The site on this target, a DUF3368 domain-containing protein from Acidobacteriota, poses a problem of mixed chemistry. Leucines and phenylalanines lie among basic and acidic side chains, and stretches of backbone are open to hydrogen bonding. A binder has to cover the nonpolar surface without stranding the polar groups beside it. A structure prediction model supplies every structure and outcome described here, and none comes from an assay.

Target sequence: MKVVIADASCLILLTNLDQLDTLEKLYGEVWITGTVSAEYGLALPSFITIHDPTESSSLTKLLTTLDAGEASSIALALENQGCRIIIDEKKGRRIALTLGLDLTGTLGVLAEAAKLGFIKIDAALVDRLKTLGFRLSDELREEFLSGS

Starting design, a helical minibinder of 69 residues: MTREELLEELIDAFYVYGGANEELFEKRVEKILEKAEKDNPEIVEKIRKALEEKGSYKSIKEALRKLLQ

Backbone model:
Amino acid sequence: MKVVIADASCLILLTNLDQLDTLEKLYGEVWITGTVSAEYGLALPSFITIHDPTESSSLTKLLTTLDAGEASSIALALENQGCRIIIDEKKGRRIALTLGLDLTGTLGVLAEAAKLGFIKIDAALVDRLKTLGFRLSDELREEFLSGS
Amino acid sequence: MTREELLEELIDAFYVYGGANEELFEKRVEKILEKAEKDNPEIVEKIRKALEEKGSYKSIKEALRKLLQ
């Protein structure tokens, strides 16, 4: 079973959409770091467990470029071969891709959930994403709505 | 489209879809390549070849990773 590592922005967005349980439906168990747990700031459901990286050198280097949550998440992912990491921030996803990690974003989580029938992506959901600070190009918005 | 703009749009496709929805990922990648093929034919050709391979997400990820190095 593939380990899935989530970032705080993913947890916050899904919580605000009342879709946090979608992570359980897709992946079963999800890992976050202690740093991400502190950034999220709310009680964790049982399917989300805390795991921290054990090596400080990768984390220290990543912190020069990334915020603490992303740096800790990527450091944890480097220690867990074959994992998937959920990253929404542009610098973080570039670094994760350069390091060869399997990645997606929160929009990818929602797209997979919609494909499997766990949620429906419609104009109302896309408008809520925009209100919550998620920016979608007109082209991407149309792709999302047409693929649902 | 500059080389750097092309690479950034391809990275953004991984952000949106990743391996979670390969069909939408592949559609997005093809649209990006259509916009870029006039200015960046060599990169477009490499990515189109990777798109046609079985398991295109993995193939495109590796091709893009090499281009970023």

At the start, the binder's first helix lies across the site. Its Ile11 packs on target Arg93, Arg94 and Leu97, its Glu4, Glu8 and Asp12 pair with basic target residues, and its Tyr15 and Val16 make backbone hydrogen bonds to target Gly105 and Gly108. The second helix offers positive charges to target Glu139 and Glu143, while the fourth rests against target Leu97 and Thr98.

The first design is A20G+K61R. Binder Ala20, in the loop after the first helix, packs on target Glu112, and Lys61, in the fourth helix, packs on target Leu97. The modelled interface improves. Arg61 keeps the Leu97 contact and adds a salt bridge to target Asp102, while Gly20 only grazes the target. Binder Phe14 also settles onto Leu97, although Leu64 leaves it. The salt bridge is a plausible source of the gain, but the replacements arrive together and neither can take the credit. Both are carried forward.

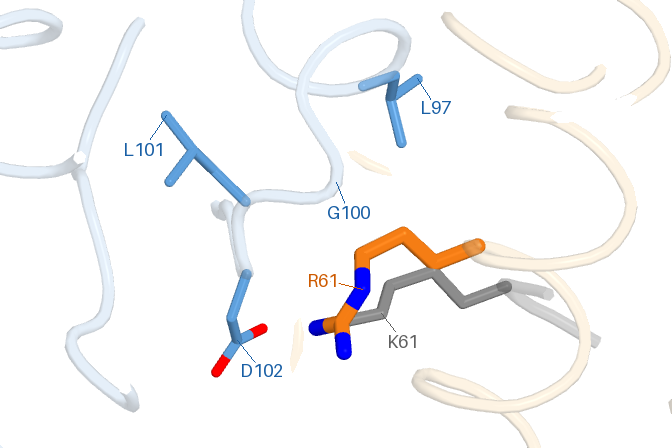
K61R near target Leu97 and Asp102, with the old side chain in gray, the new one in orange and the target's residues in blue. Each close-up shows one of several predicted models, with close polar atoms joined by dashes; the description keeps to bonds found in a majority of the models.

R61E reverses the charge of the binder arginine that lies on target Leu97 and pairs with Asp102. Predicted affinity is lower than for the best design so far. Glu61 still packs on Leu97, but the salt bridge is gone, and a few packing and hydrogen-bonding gains elsewhere do not compensate. A carboxylate is probably a poor neighbor for the target's aspartate. Arg61 stays.

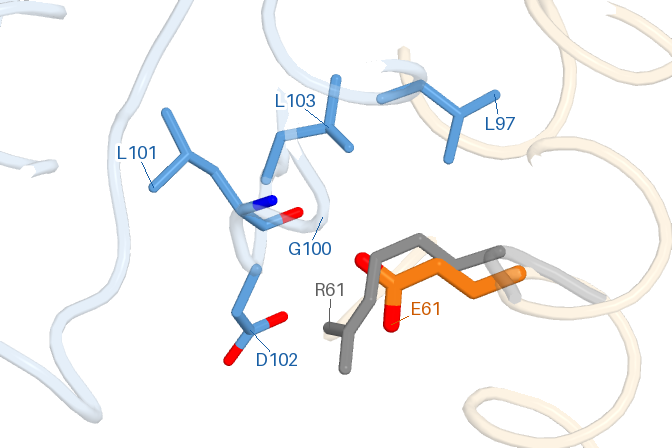
R61E with target Leu97, Asp102 and Leu103.

In the second helix, K27Y replaces a binder lysine that has no lasting contact with the target. The design is predicted to bind worse. Tyr27 does reach the target, packing on Glu143, so an added contact is not necessarily a benefit. An aromatic ring may suit this acidic patch less well than a positive charge nearby, and the lysine is kept.

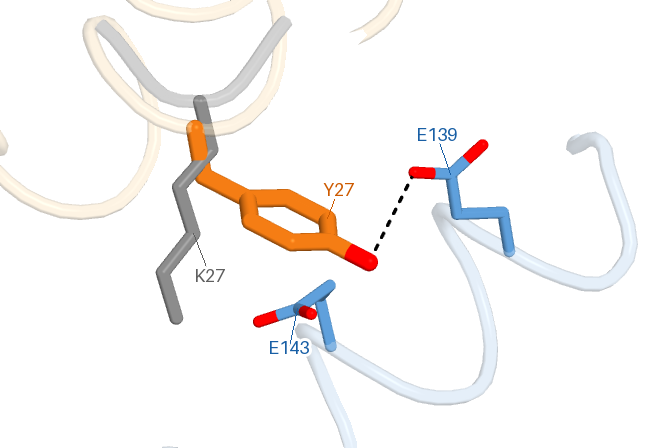
K27Y beside target Glu139 and Glu143.

K35R falls further along the same helix, on another binder lysine without a consistent target partner. Predicted affinity is essentially unchanged. Arg35 finds no regular partner either, and exchanging one flexible cation for another at the periphery seems to matter little. The replacement is not adopted.

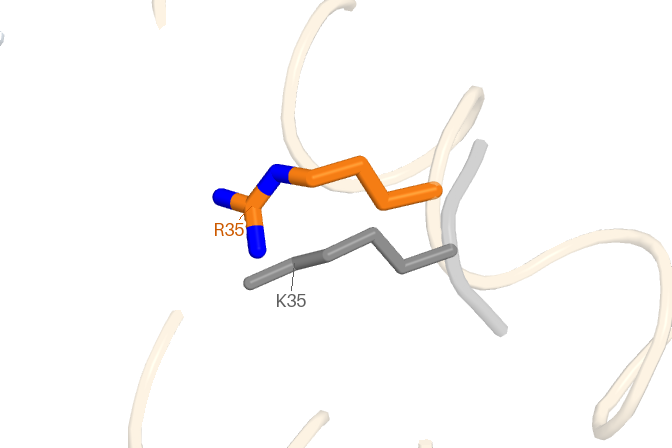
K35R, with no target residue near enough to be drawn.

Binder Leu24, also in the second helix, only brushes target Glu143, and L24Q makes it polar. This design is expected to be a much stronger binder. Gln24 itself merely grazes target Ser148, and the gains appear elsewhere. Binder Val16 packs on target Phe144, the backbone of Gly20 hydrogen-bonds to target Lys115, and Asn21 hydrogen-bonds to the backbone of target Gly108. The salt bridge from binder Glu8 to target Lys90 is lost. Glutamine may allow the neighboring loop to seat more closely, an indirect effect. This becomes the best design so far.

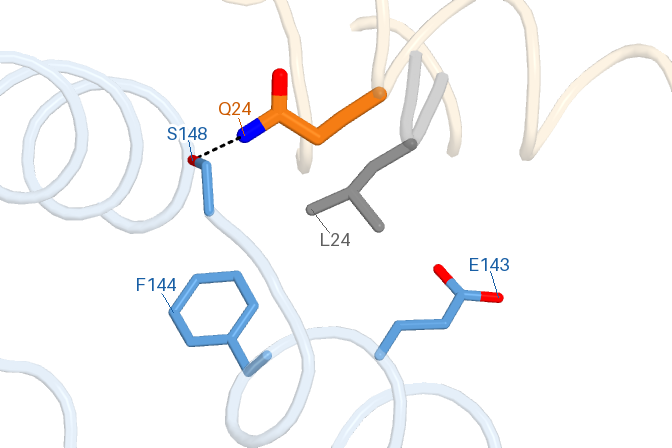
L24Q near target Glu143, Phe144 and Ser148.

F14Y+Y15W changes adjacent aromatics in the binder's first helix. Phe14 packs on target Leu97 and Leu103, while Tyr15 packs on target Asp88, Arg93, Gly105 and Leu107 and shares a backbone hydrogen bond with Gly105. The modelled interface deteriorates sharply. Tyr14 adds a hydrogen bond to target Asp102, and Trp15 spreads onto target Leu103, Thr104 and Phe134 and bonds to the backbone of Ile87. However, binder Val16 loses its backbone bond to target Gly108, Ile11 leaves target Arg94, and Tyr17 leaves target Ala111. The pair may shift the helix out of its seat, though this design alone cannot say which replacement is responsible. The pair is set aside.

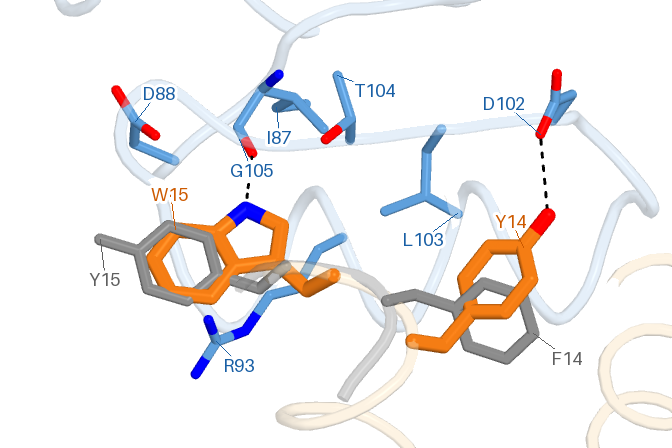
F14Y+Y15W among target Asp88, Arg93, Asp102, Leu103 and Gly105.

D12E+G20S lengthens the binder aspartate that forms a salt bridge with target Arg93, and adds a side chain to the loop glycine whose backbone bonds to target Lys115. Predicted affinity is far lower. Glu12 no longer pairs with Arg93 and makes only glancing contact with target Leu140. Ser20 keeps the Lys115 bond and packs on target Glu112. Nearby, binder Tyr17 comes away from target Ala111 and Phe144, and Gly18 loses its backbone bond to target Thr104. The broken salt bridge is a reasonable suspect, since the same charge on a longer arm need not reach the same partner, but the two effects are not separated. Neither replacement is kept.

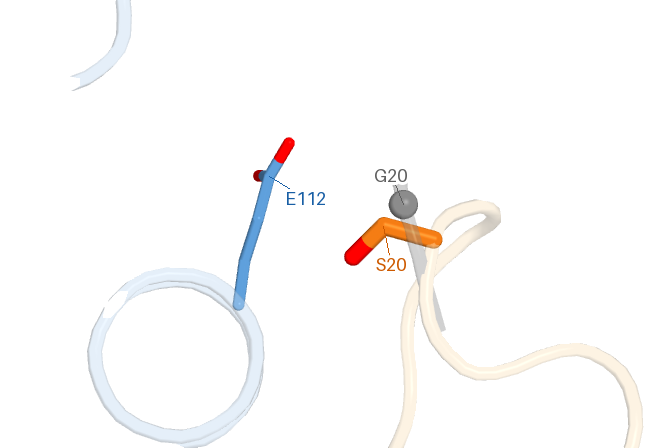
G20S next to target Glu112.

I11Y puts a large aromatic in the first helix, where binder Ile11 nestles against target Arg93, Arg94 and Leu97. The design is predicted to bind much worse. No reliable bound arrangement emerges, so there are no new contacts to read. The leucine and the aliphatic stems of the arginines probably form a seat that fits a compact hydrophobe and cannot take a phenol ring. Ile11 remains.

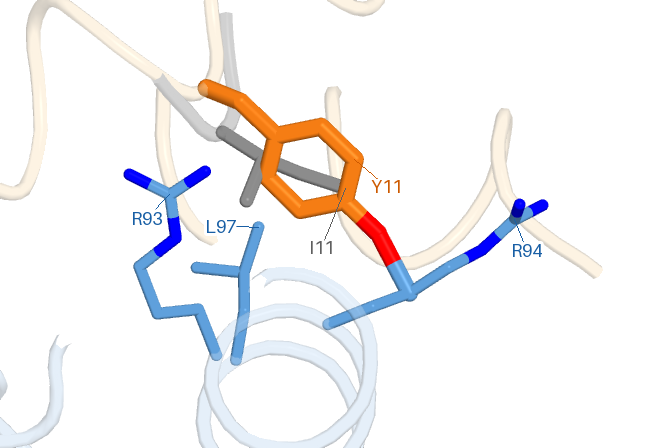
I11Y with target Arg93, Arg94 and Leu97.

About a turn earlier, L7I moves the branch point of a binder leucine that has no persistent target contact. A much weaker binder is expected. Ile7 just skims target Arg94. Binder Tyr15 gains contact with target Phe134, but Ile11 slips off target Arg93, Tyr17 leaves Phe144, and Gly18 loses its bond to Thr104. The contacts of residue 7 do not explain so large a loss. Perhaps a beta-branched side chain disturbs the helix or its packing within the binder. Leu7 is retained.

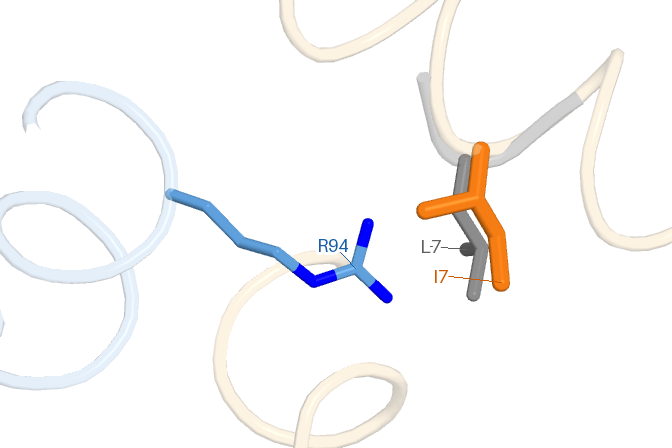
L7I near target Arg94.

Y15W is now made alone, replacing the binder tyrosine that lies against target Asp88, Arg93, Gly105 and Leu107. This design is predicted to bind better than the best so far. Trp15 preserves the backbone bond to Gly105, hydrogen-bonds to Asp88, and packs on target Phe134 as well as Asp88, Arg93 and Leu107. Binder Leu68 gains packing on target Leu97 and Thr98, while Phe14 gives up Leu103. The indole seems well matched to this pocket, offering a broad nonpolar face and an NH suited to a carboxylate. The comparison also points to F14Y as the damaging part of the earlier pair, at least alongside tryptophan. Trp15 is carried forward.

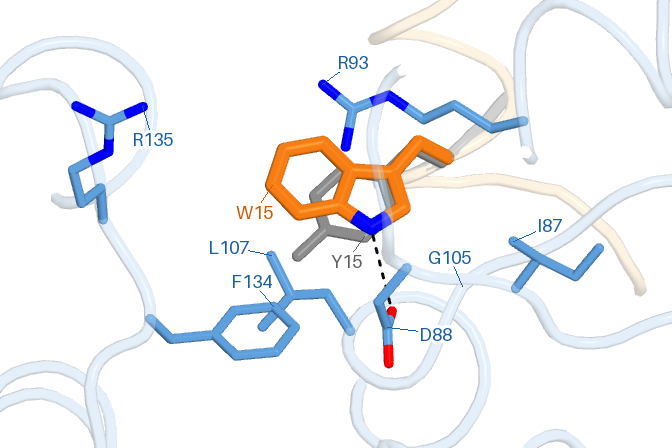
Y15W among target Asp88, Arg93, Gly105, Leu107 and Phe134.

G18E adds an acidic side chain in the loop after the first helix, where the backbone of binder Gly18 hydrogen-bonds to target Thr104. Predicted affinity drops steeply. The complex cannot be modelled with confidence, so any explanation is tentative. The loop may pass too close to the target to admit a side chain, or may need a backbone conformation that favors glycine. Gly18 stays.

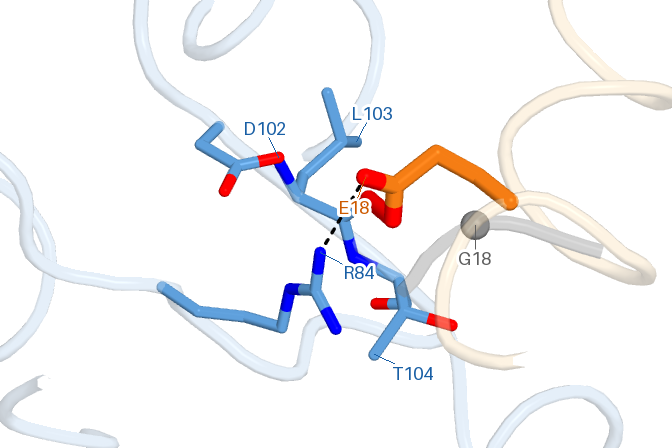
G18E near target Arg84, Asp102, Leu103 and Thr104.

In the second helix, R28H replaces the binder arginine that by now forms a salt bridge with target Glu143. The modelled interface deteriorates. His28 packs on target Leu140 and Glu143 and hydrogen-bonds to the glutamate, while binder Tyr17 loses its packing on target Ala111 and Phe144. A shorter, mostly neutral side chain is probably an incomplete substitute for the charge pair, and the arginine is kept.

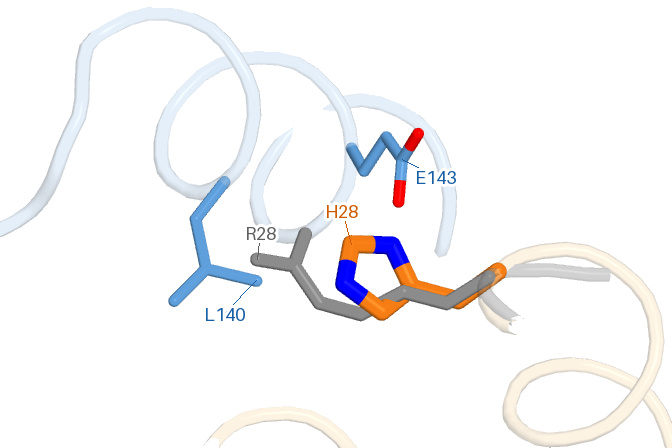
R28H with target Leu140 and Glu143.

R65F exchanges the arginine in the binder's fourth helix that rests on target Thr98 and Gly100. The design is expected to be a weaker binder. Phe65 keeps that packing and extends it to target Leu99, so the contacts offer no clear explanation. This edge may be too exposed to reward an aromatic ring. The replacement is dropped.

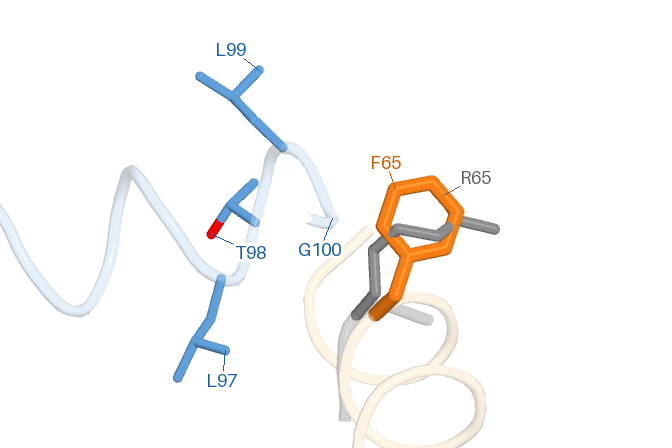
R65F against target Thr98, Leu99 and Gly100.

R28I returns to the binder arginine paired with target Glu143, this time with a purely nonpolar side chain. Predicted affinity is much lower. Ile28 packs on target Leu140 and Glu143 but cannot hydrogen-bond to the carboxylate. Binder Asn21 also loses its bonds to the backbone of target Gly108 and Glu112, along with its packing on Ala111. The order of arginine, then histidine, then isoleucine suggests that Glu143 is best served by a charge, less well by a hydrogen bond, and least by packing alone. Arg28 remains.

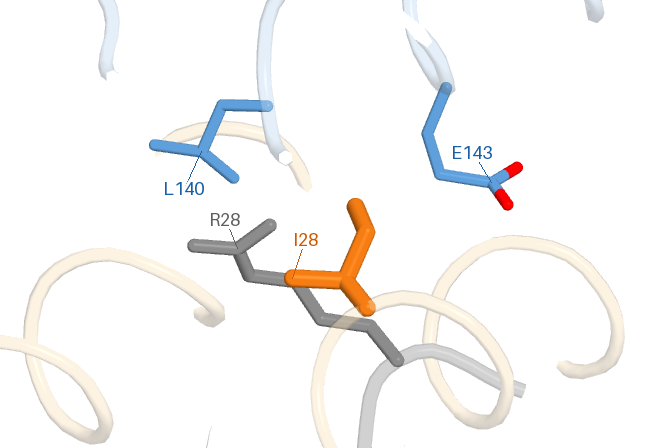
R28I with target Leu140 and Glu143.

G18A adds just a methyl group to the binder glycine that bonds through its backbone to target Thr104. The design is predicted to bind far worse. Ala18 loses that bond and only grazes target Leu103, Thr104 and Gly108. Binder Val16 loses its backbone bond to Gly108, and Tyr17 lifts off target Ala111 and Phe144. With alanine and glutamate both so costly, the likely requirement is glycine itself, for its small size or its backbone freedom. It is retained.

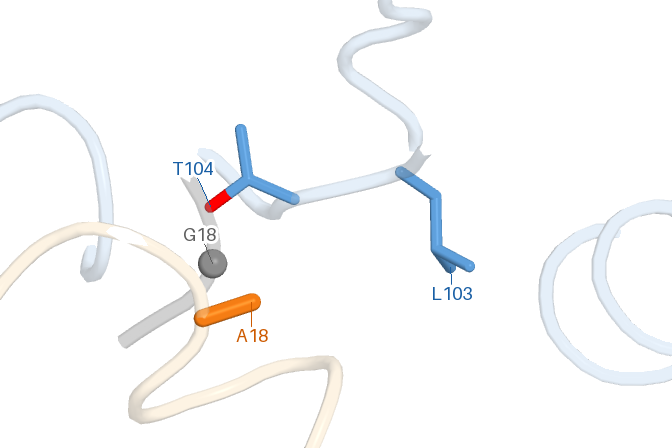
G18A beside target Leu103 and Thr104.

G19Q alters the next glycine in the binder's loop, which lightly touches target Arg84, Leu103 and Thr104. A weaker binder is expected. Gln19 makes only faint contact with target Arg84 and Asp102. Despite small gains at binder Trp15 and Tyr57, Asn21 loses its hydrogen bond to the backbone of target Gly108. The glutamine may strain the turn while gaining little of its own, and it is not adopted.

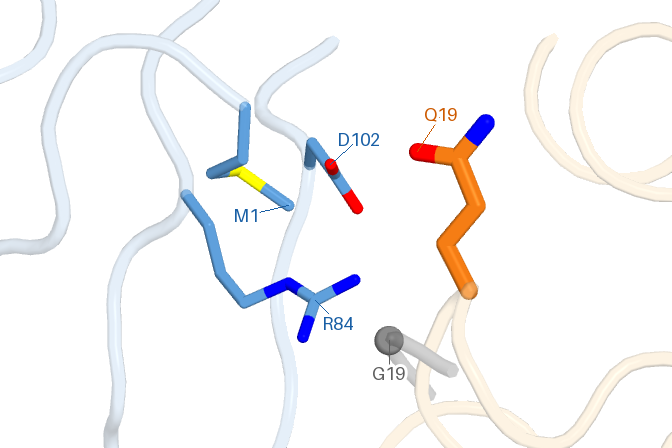
G19Q near target Arg84 and Asp102.

G20N gives an amide side chain to the binder glycine whose backbone bonds to target Lys115. Predicted affinity stays about the same. Asn20 keeps that bond, and it packs on and hydrogen-bonds to target Glu112. This position evidently has room for a side chain, although the added contacts bring no net gain. That tolerance adds to the suspicion that D12E caused the loss in D12E+G20S, though serine was never tested alone. Gly20 is kept.

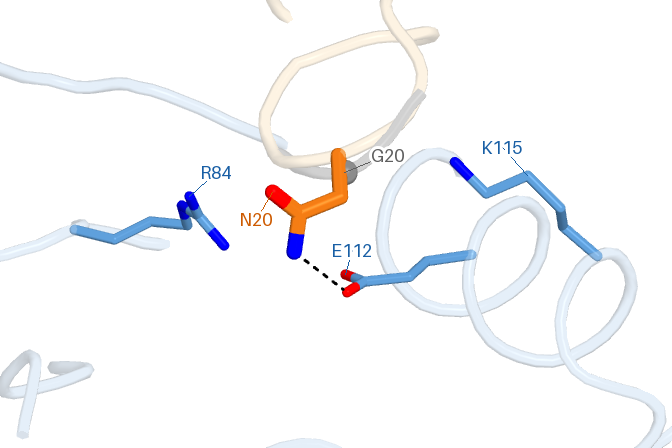
G20N with target Arg84, Glu112 and Lys115.

The best design overall carries Y15W+A20G+L24Q+K61R. It is predicted to bind far better than the starting design, and its interface is modelled with confidence.

Final sequence: MTREELLEELIDAFWVYGGGNEEQFEKRVEKILEKAEKDNPEIVEKIRKALEEKGSYKSIREALRKLLQ

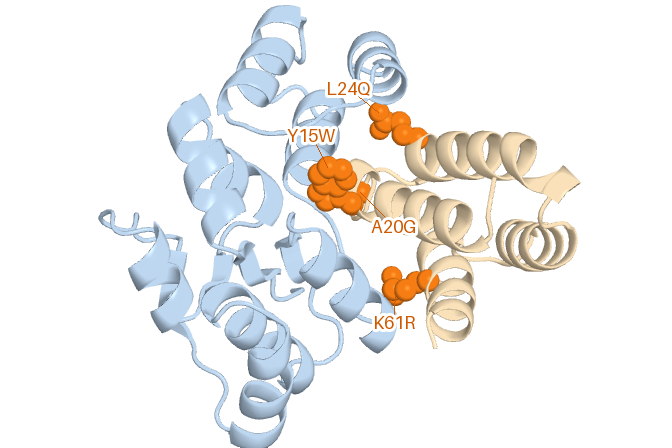
The whole final complex, with the target in pale blue, the binder in pale orange and the side chains that differ from the start as orange spheres.

For this target, the predictions favor an interface built on the binder's first helix and the loop after it. Position 11 suits a compact hydrophobe such as isoleucine against target Arg93, Arg94 and Leu97. Position 15 suits tryptophan in the pocket lined by target Asp88, Leu107 and Phe134, with phenylalanine beside it at 14. Binder Val16 and Tyr17 cover target Leu140, Phe144 and Ala111, and hydrogen bonds to the backbone of target Gly105 and Gly108 hold this segment close. The loop does best with glycine at 18 and 19, while 20 accepts glycine or asparagine. Supporting residues matter even with little direct contact: leucine is favored at 7, and glutamine over leucine at 24.

Around this core, the predictions favor complementary charge, with binder Arg28 facing target Glu143, Arg61 facing target Asp102, and probably the short Asp12 facing target Arg93. They disfavor a bulky ring at 11, tyrosine at 14 alongside Trp15, a side chain at 18, an acid at 61, and trading the basic residues at 27, 28 and 65 for aromatic or nonpolar ones, even when the trade adds packing.